Q: How can a small binder grip a site where exposed nonpolar side chains lie among charged ones? The target is a YCII-related domain-containing protein from Actinomycetes, and the binder has three helices.

Target: MKYLILIQSNPQSLAVWETLTEQQRTDFGLGHLRLTEEMRETGVLVASEGLGDPALATQVSVRDGETITSDGPFAEVKEHLAGFYLIDVADLGEAVAWAAKTPDAAYTRVEVRPVLDMSGWEF

Starting binder: SEVLEEVKERIKRALSFMFPYRGNEGAAMAIAKRIMEKLLEKAEEFLEAGEEFTVSELIDYYQ

Predicted complex (target, then binder):
Amino acid sequence: MKYLILIQSNPQSLAVWETLTEQQRTDFGLGHLRLTEEMRETGVLVASEGLGDPALATQVSVRDGETITSDGPFAEVKEHLAGFYLIDVADLGEAVAWAAKTPDAAYTRVEVRPVLDMSGWEF
Amino acid sequence: SEVLEEVKERIKRALSFMFPYRGNEGAAMAIAKRIMEKLLEKAEEFLEAGEEFTVSELIDYYQ
Repeated sequence: MKYLILIQSNPQSLAVWETLTEQQRTDFGLGHLRLTEEMRETGVLVASEGLGDPALATQVSVRDGETITSDGPFAEVKEHLAGFYLIDVADLGEAVAWAAKTPDAAYTRVEVRPVLDMSGWEF
Repeated sequence: SEVLEEVKERIKRALSFMFPYRGNEGAAMAIAKRIMEKLLEKAEEFLEAGEEFTVSELIDYYQ
């Protein structure tokens, strides 16, 4: 069963990052490396990515057949996806155990969200 | 070598989690570069010795 581990960037998480020492930031990077390697070796890692700066985002909508774009950042939007792990595990408990190993979980929080299970759908 | 390139790509992907923090990319990049340099140096030592290694082992040698 697939789950996303979602890592958010917001004013609180940025403030925490600014308080970290150089060694703590190094350990943060090494922690993600160790975690991705463990997931890969265990065979649960489907995909993972750290995302680019939210300022590089483009908002897209279509109105009356016209594509409308708006470049980020929006001053009023404070919550941005910073990265994700997509994992395939037996249940929520296993997904939570993997999420607890993220460096981000130790300093702020991460979200575990099930991917919609369509395995029982018949067409 | 093909081993070093594969290791480098896996490390880069994992270190991408140190981004994206607005206004923090320069500091994160400097740290990421130091991590990559030290891990690849250790990987090269293993390869020159004719020894197999894992990325987890490279991390264990990181000071």

A: It has to cover the nonpolar patches without stranding charges away from water or a partner. All structures and outcomes here are computed, and none is an experimental measurement.

Q: What do the substitutions I11L, A14L, D60E and Q63M do?

A: The design ranks far lower than the start. Binder I11 and A14, in helix 1, pack against target L33, and D60 pairs with target R34. The variant has no reliable pose, so the cause is unclear.

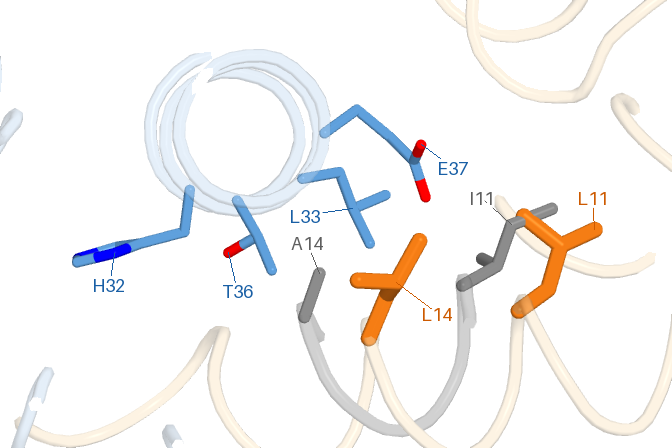
A14L and I11L near target L33 and T36, with old side chains gray, new ones orange and target residues blue. Throughout, dashed lines are the polar contacts of just the one model drawn; only those that persist from model to model count as bonds in the text.

Q: And I11G, I31Y, L39W and D60W?

A: This step is predicted to be strongly deleterious, again without a trustworthy pose. Glycine removes the side chain touching target L33, and tyrosine replaces a helix 2 isoleucine resting on target E22, R25 and T26. Either could matter, as could the tryptophans.

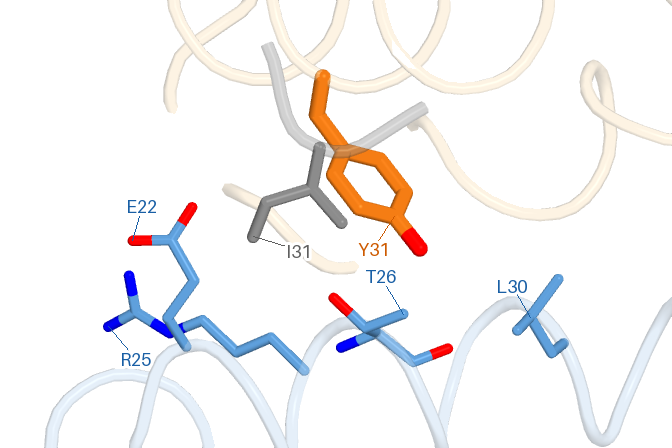
I31Y beside target E22, R25 and T26.

Q: What about S16A, R22G and A30R?

A: They come out ahead in the prediction, and this design becomes the current lead. Binder position 16 gives up a hydrogen bond to target G50, but R13 gains one to the backbone of target S48. Loop G22 grazes target L51 through D53, and R30 approaches target E22. Glycine's flexibility may help the loop settle, though no substitution is isolated.

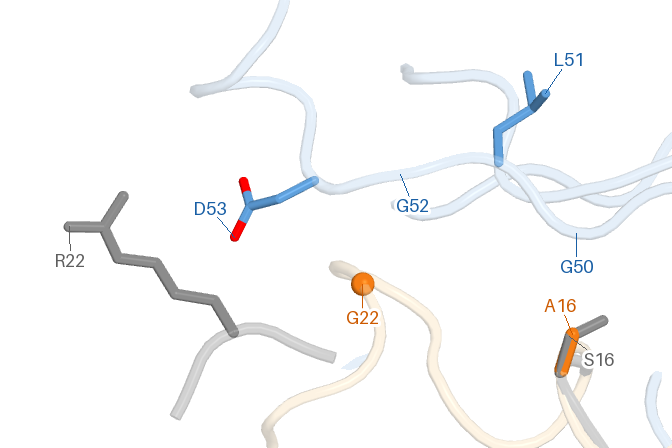
R22G and S16A near target G50 through D53, with the old binder overlaid on the new pose.

Q: How do E2P, G23K and V55I compare?

A: They are predicted to be neutral and are not kept. Binder K23 reaches target D53, while position 2 stays off the interface. In helix 3, I55 touches target L33 and E37 just as valine does.

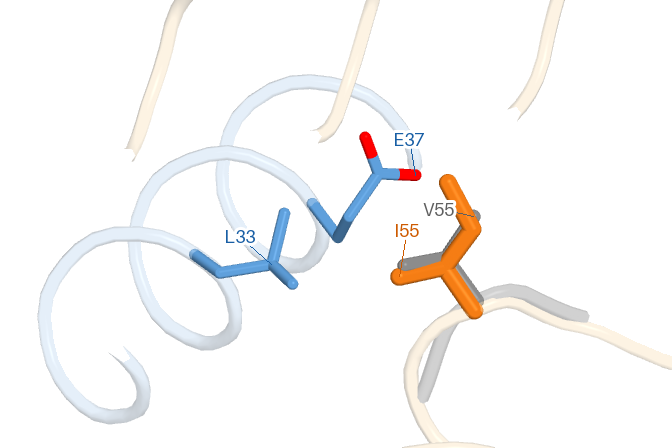
V55I against target L33 and E37.

Q: Then R10H, F17N, I31S and Q63L?

A: The variant ranks much lower. Binder F17, in helix 1, nestles among target I7, H32, F84, Y85 and their neighbors. Asparagine makes hydrogen bonds to target T36 and S48 but loses most of that packing, probably a poor trade. Binder position 10 also loses its salt bridge to target E37, and S31 hardly reaches the target.

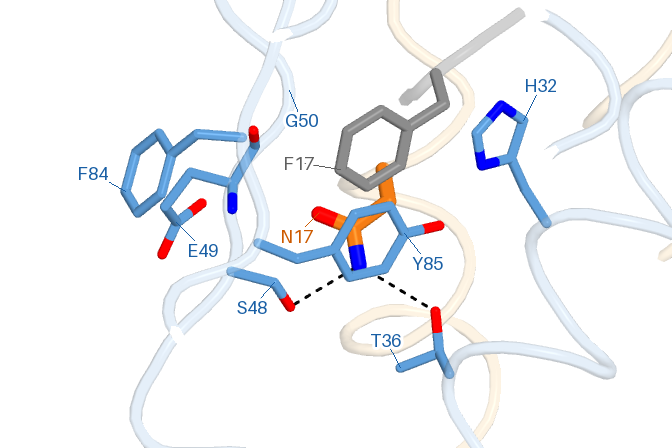
F17N among target H32, T36, S48 and Y85.

Q: What happens with F17L, M18I and I31V?

A: They come out behind in the prediction. Of the ring's target partners, leucine keeps only H32, G83 and Y85, and binder V31 keeps only target R25. Binder I18 adds target F28 and H32, apparently too little to compensate.

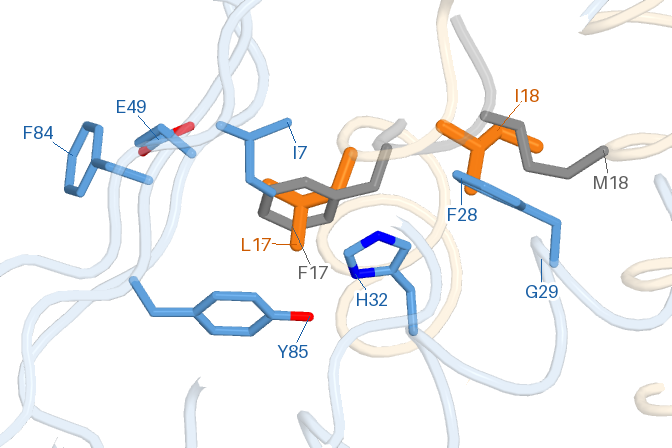
F17L and M18I near target F28, H32 and Y85.

Q: And R13G, E25K, M29R and V55I?

A: The ranking is about level, so the current lead stays. Binder position 13 loses its salt bridge to target E49 and its bond to target S48. K25, in helix 2, trades a hydrogen bond to target W17 for a salt bridge to target D53. Loss and gain may cancel.

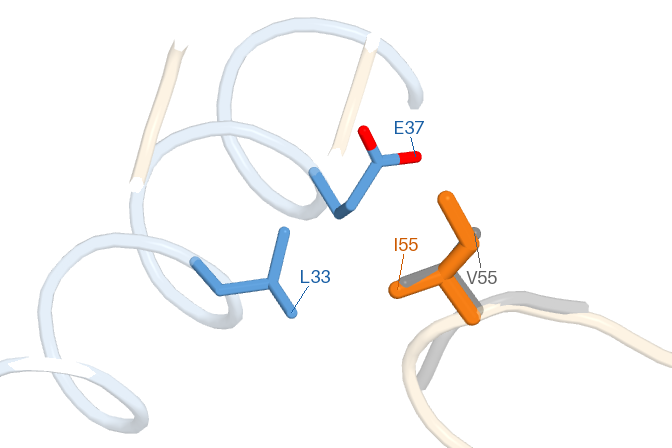
V55I beside target L33 and E37.

Q: How do I31M, T54N, V55T and I59V fare?

A: They fall far behind in the prediction. Binder M31 loses target T26, but T55 and V59 in helix 3 keep their partners, including target L33. The contacts explain little, though more polar or smaller side chains may cover that leucine less well.

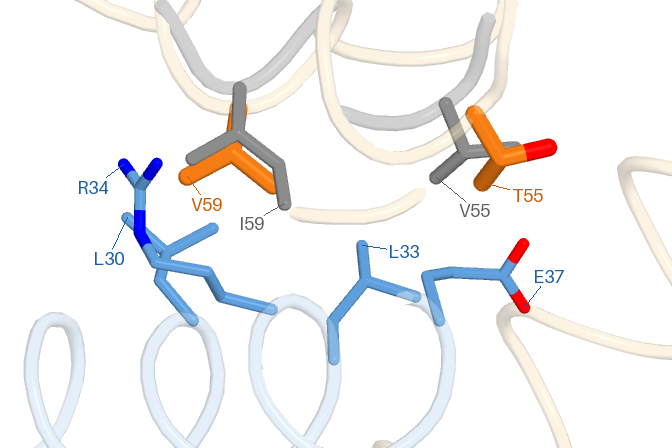
I59V and V55T facing target L30, L33, R34 and E37.

Q: What of Y21F, I31M, I35V and I59K?

A: The set is predicted to be strongly deleterious. Binder K59 loses target L30 and L33 and lies against the like-charged target R34, whose salt bridge with binder D60 disappears. V35 withdraws from target T26 and L30, and loop F21 swaps target L14 for P54. Uncovering the helix's leucines is a plausible cost.

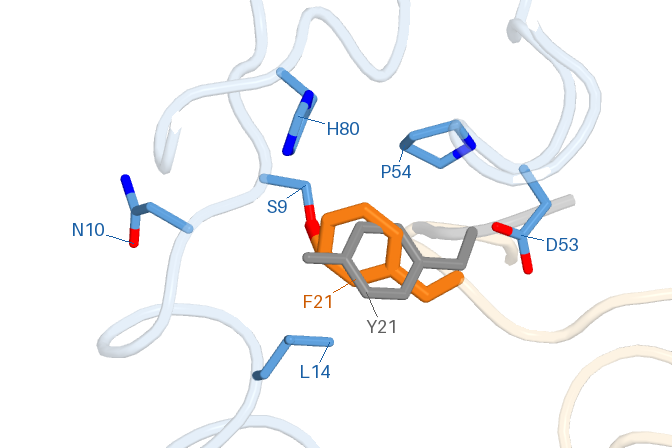
Y21F near target S9, L14 and P54.

Q: And R13S, A16N, P20M and I31Y?

A: These rank far lower. Binder M20 gains nonpolar contacts with target I7, F28 and A82, but S13 loses arginine's polar links and Y31 loses target T26. Since glycine at 13 is tolerated earlier, the fault may lie elsewhere, perhaps in removing the loop's stiffening proline.

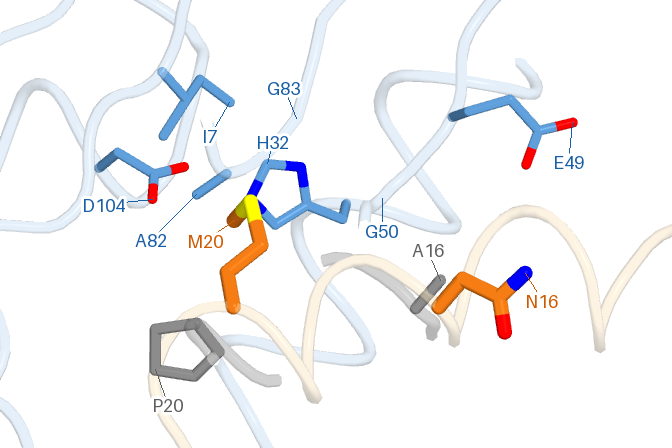
P20M and A16N near target I7, G50 and A82.

Q: What do A14K, L15F, F17Y and D60E bring?

A: A large drop in rank. Binder K14 puts positive charge near target R40, and E60 loses the salt bridge to target R34. Y17 bonds to the backbone of target E49 and F84 but no longer touches target I7. Repulsion and a shifted ring could both contribute.

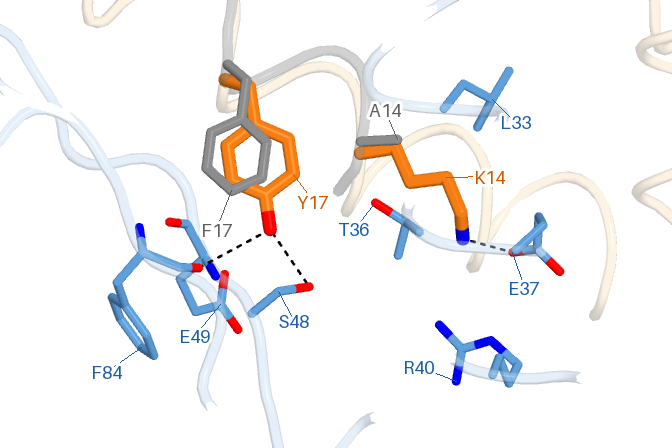
F17Y and A14K near target L33, R40, E49 and F84.

Q: Next, I11Y, T54Y and I59E?

A: They come out far behind in the prediction. The tyrosines add contacts with target E37 and E41. Binder E59 pairs with target R34, but D60 loses that pairing and position 59 leaves target L33. The step seems to exchange one salt bridge for another while sacrificing packing.

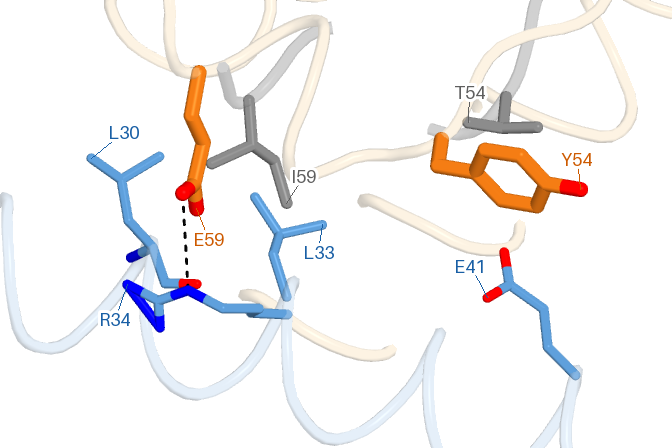
I59E and T54Y near target L33, R34 and E41.

Q: How about A14Y, F19M and A27V?

A: The design ranks much lower. Binder Y14 extends beyond target L33 to hydrogen-bond with target E37, yet R13 loses target S48 and I31 loses target E22. Positions 19 and 27 have little target contact. A bulky residue at 14 may shift the whole binder.

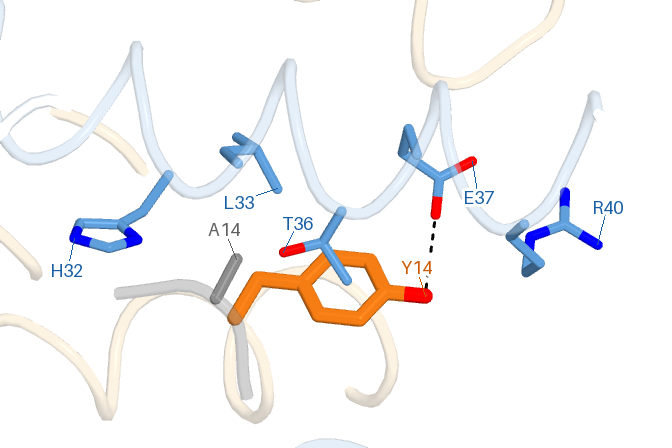
A14Y beside target L33, T36 and E37.

Q: And Y21M, A28V and F46H?

A: These are predicted to be neutral and are left aside. Binder M21 keeps target L14 and trades S9 for P54, V28 meets target W17, and position 46 makes no lasting contact. The loop seems not to need a ring at 21.

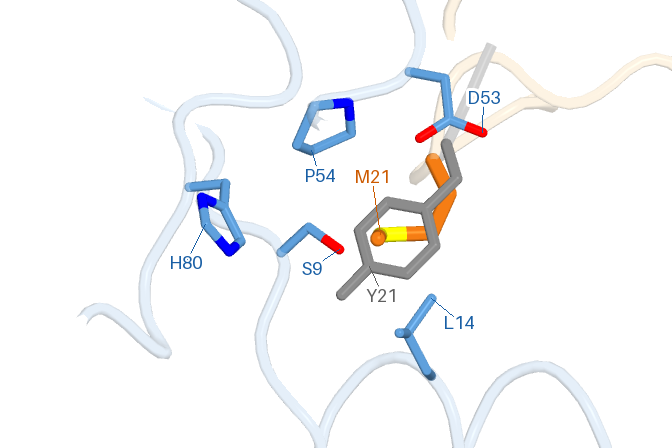
Y21M near target S9, L14 and P54.

Q: What follows from K8E, F17H and V55I?

A: The rank hardly moves, and the current lead stands. Binder position 8 is off the interface. H17 still packs on target H32, G83 and Y85 and hydrogen-bonds to target S48. A flat ring no larger than phenylalanine may be what suits this pocket.

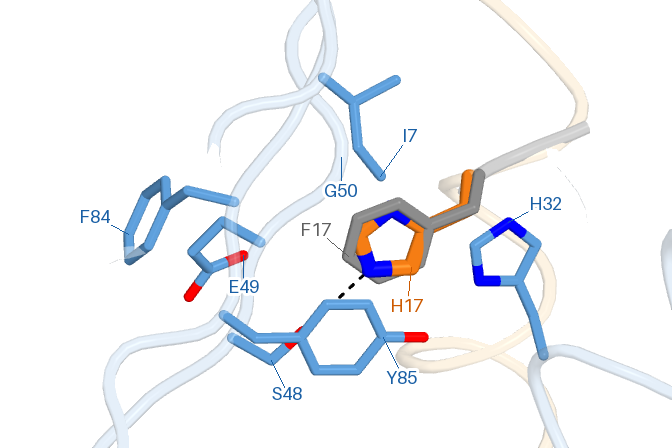
F17H among target H32, S48 and Y85.

Q: And R10L, I11V, I31L and I35V?

A: The prediction puts them far behind. Binder L10 removes a like-charge encounter with target R40, but also the salt bridge to target E37. L31 loses target T26 and V35 loses target L30, so helix 2 probably grips less well too.

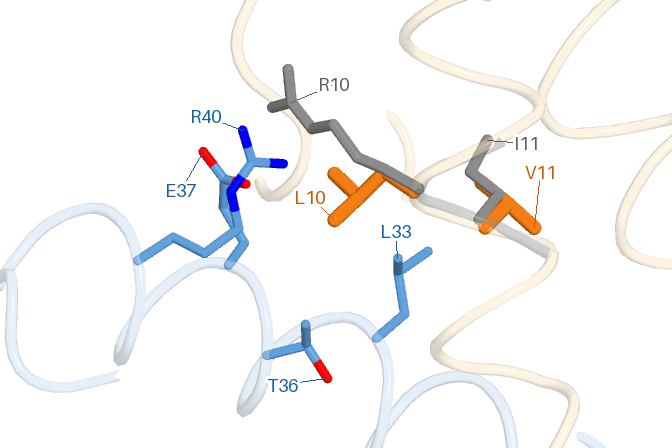
R10L and I11V near target L33, E37 and R40.

Q: What about R13G, Y21Q, G22S and F46K?

A: They are predicted to be neutral and are not adopted. Binder position 13 again loses its polar links, while Q21 hydrogen-bonds to target S13, D104 and the Q8 backbone, and S22 touches target W17. The loop's gains may offset the loss.

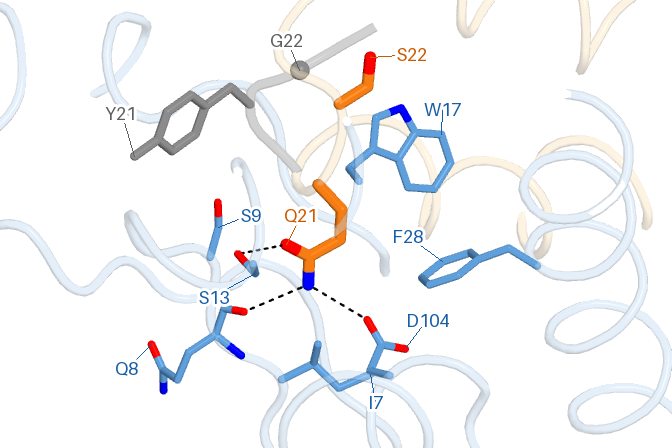
Y21Q and G22S near target Q8, S13, W17 and D104, with the old binder overlaid on the new pose.

Q: And Y21Q, E25K, V55I and S56V?

A: This step is predicted to be beneficial and gives a new current lead. Binder Q21 bonds to the backbone of target L51 and packs on target S9, P54 and A82. K25 forms a salt bridge with target D53, which the backbone of binder G22 also engages. I55 keeps valine's partners, and V56 only skims the target. The first three substitutions each appear in neutral steps, so the gain may come from combining them, from keeping R13, or from S56V.

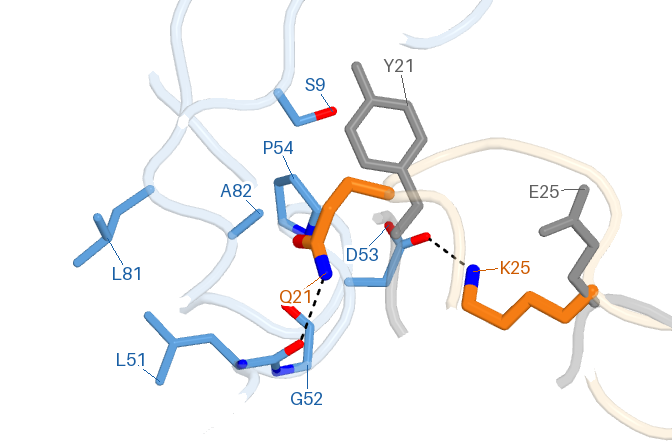
Y21Q and E25K near target L51, D53, P54 and A82.

Q: How do R13Q, I55W and I59Q do?

A: They rank far lower than the current lead. Binder Q13 keeps the bond to target S48 but loses the salt bridge to target E49. W55 adds a hydrogen bond to target E37, and Q59 replaces packing on target L30 with a bond to its backbone. Polarity at 59 or bulk at 55 may be responsible.

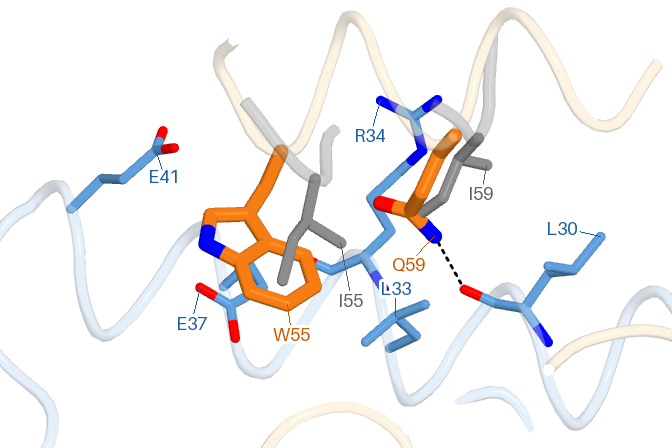
I59Q and I55W facing target L30, L33 and E37.

Q: Which design is best overall?

A: The one carrying S16A, Y21Q, R22G, E25K, A30R, V55I and S56V. It ranks higher than the start and has a confidently predicted interface.

Final binder: SEVLEEVKERIKRALAFMFPQGGNKGAAMRIAKRIMEKLLEKAEEFLEAGEEFTIVELIDYYQ

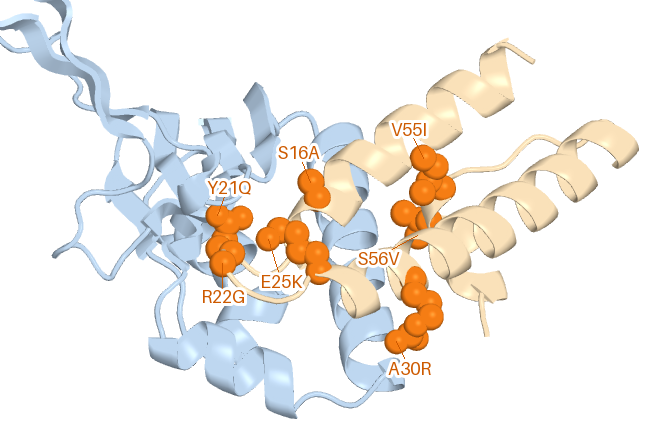
The final complex, with the target pale blue, the binder pale orange and changed side chains as orange spheres.

Q: What does this target want from a binder?

A: The predictions favor a compact aromatic ring at binder position 17, against target H32 and Y85, with phenylalanine retained and histidine tolerated. They favor isoleucine at binder 11, 31, 35 and 59, isoleucine or valine at 55 and alanine at 14, covering the target helix from T26 to L33. Around that core, the preferred binder pairs R10 with target E37, R13 with target E49, K25 with target D53, R30 and R34 with target E22, and D60 with target R34, while Q21 and G22 supply loop hydrogen bonds.

Bulk at binder 14, polar residues at 59 and any replacement of I31 are best avoided, though that evidence comes from grouped substitutions. In these predictions, a new polar contact rarely makes up for lost nonpolar packing.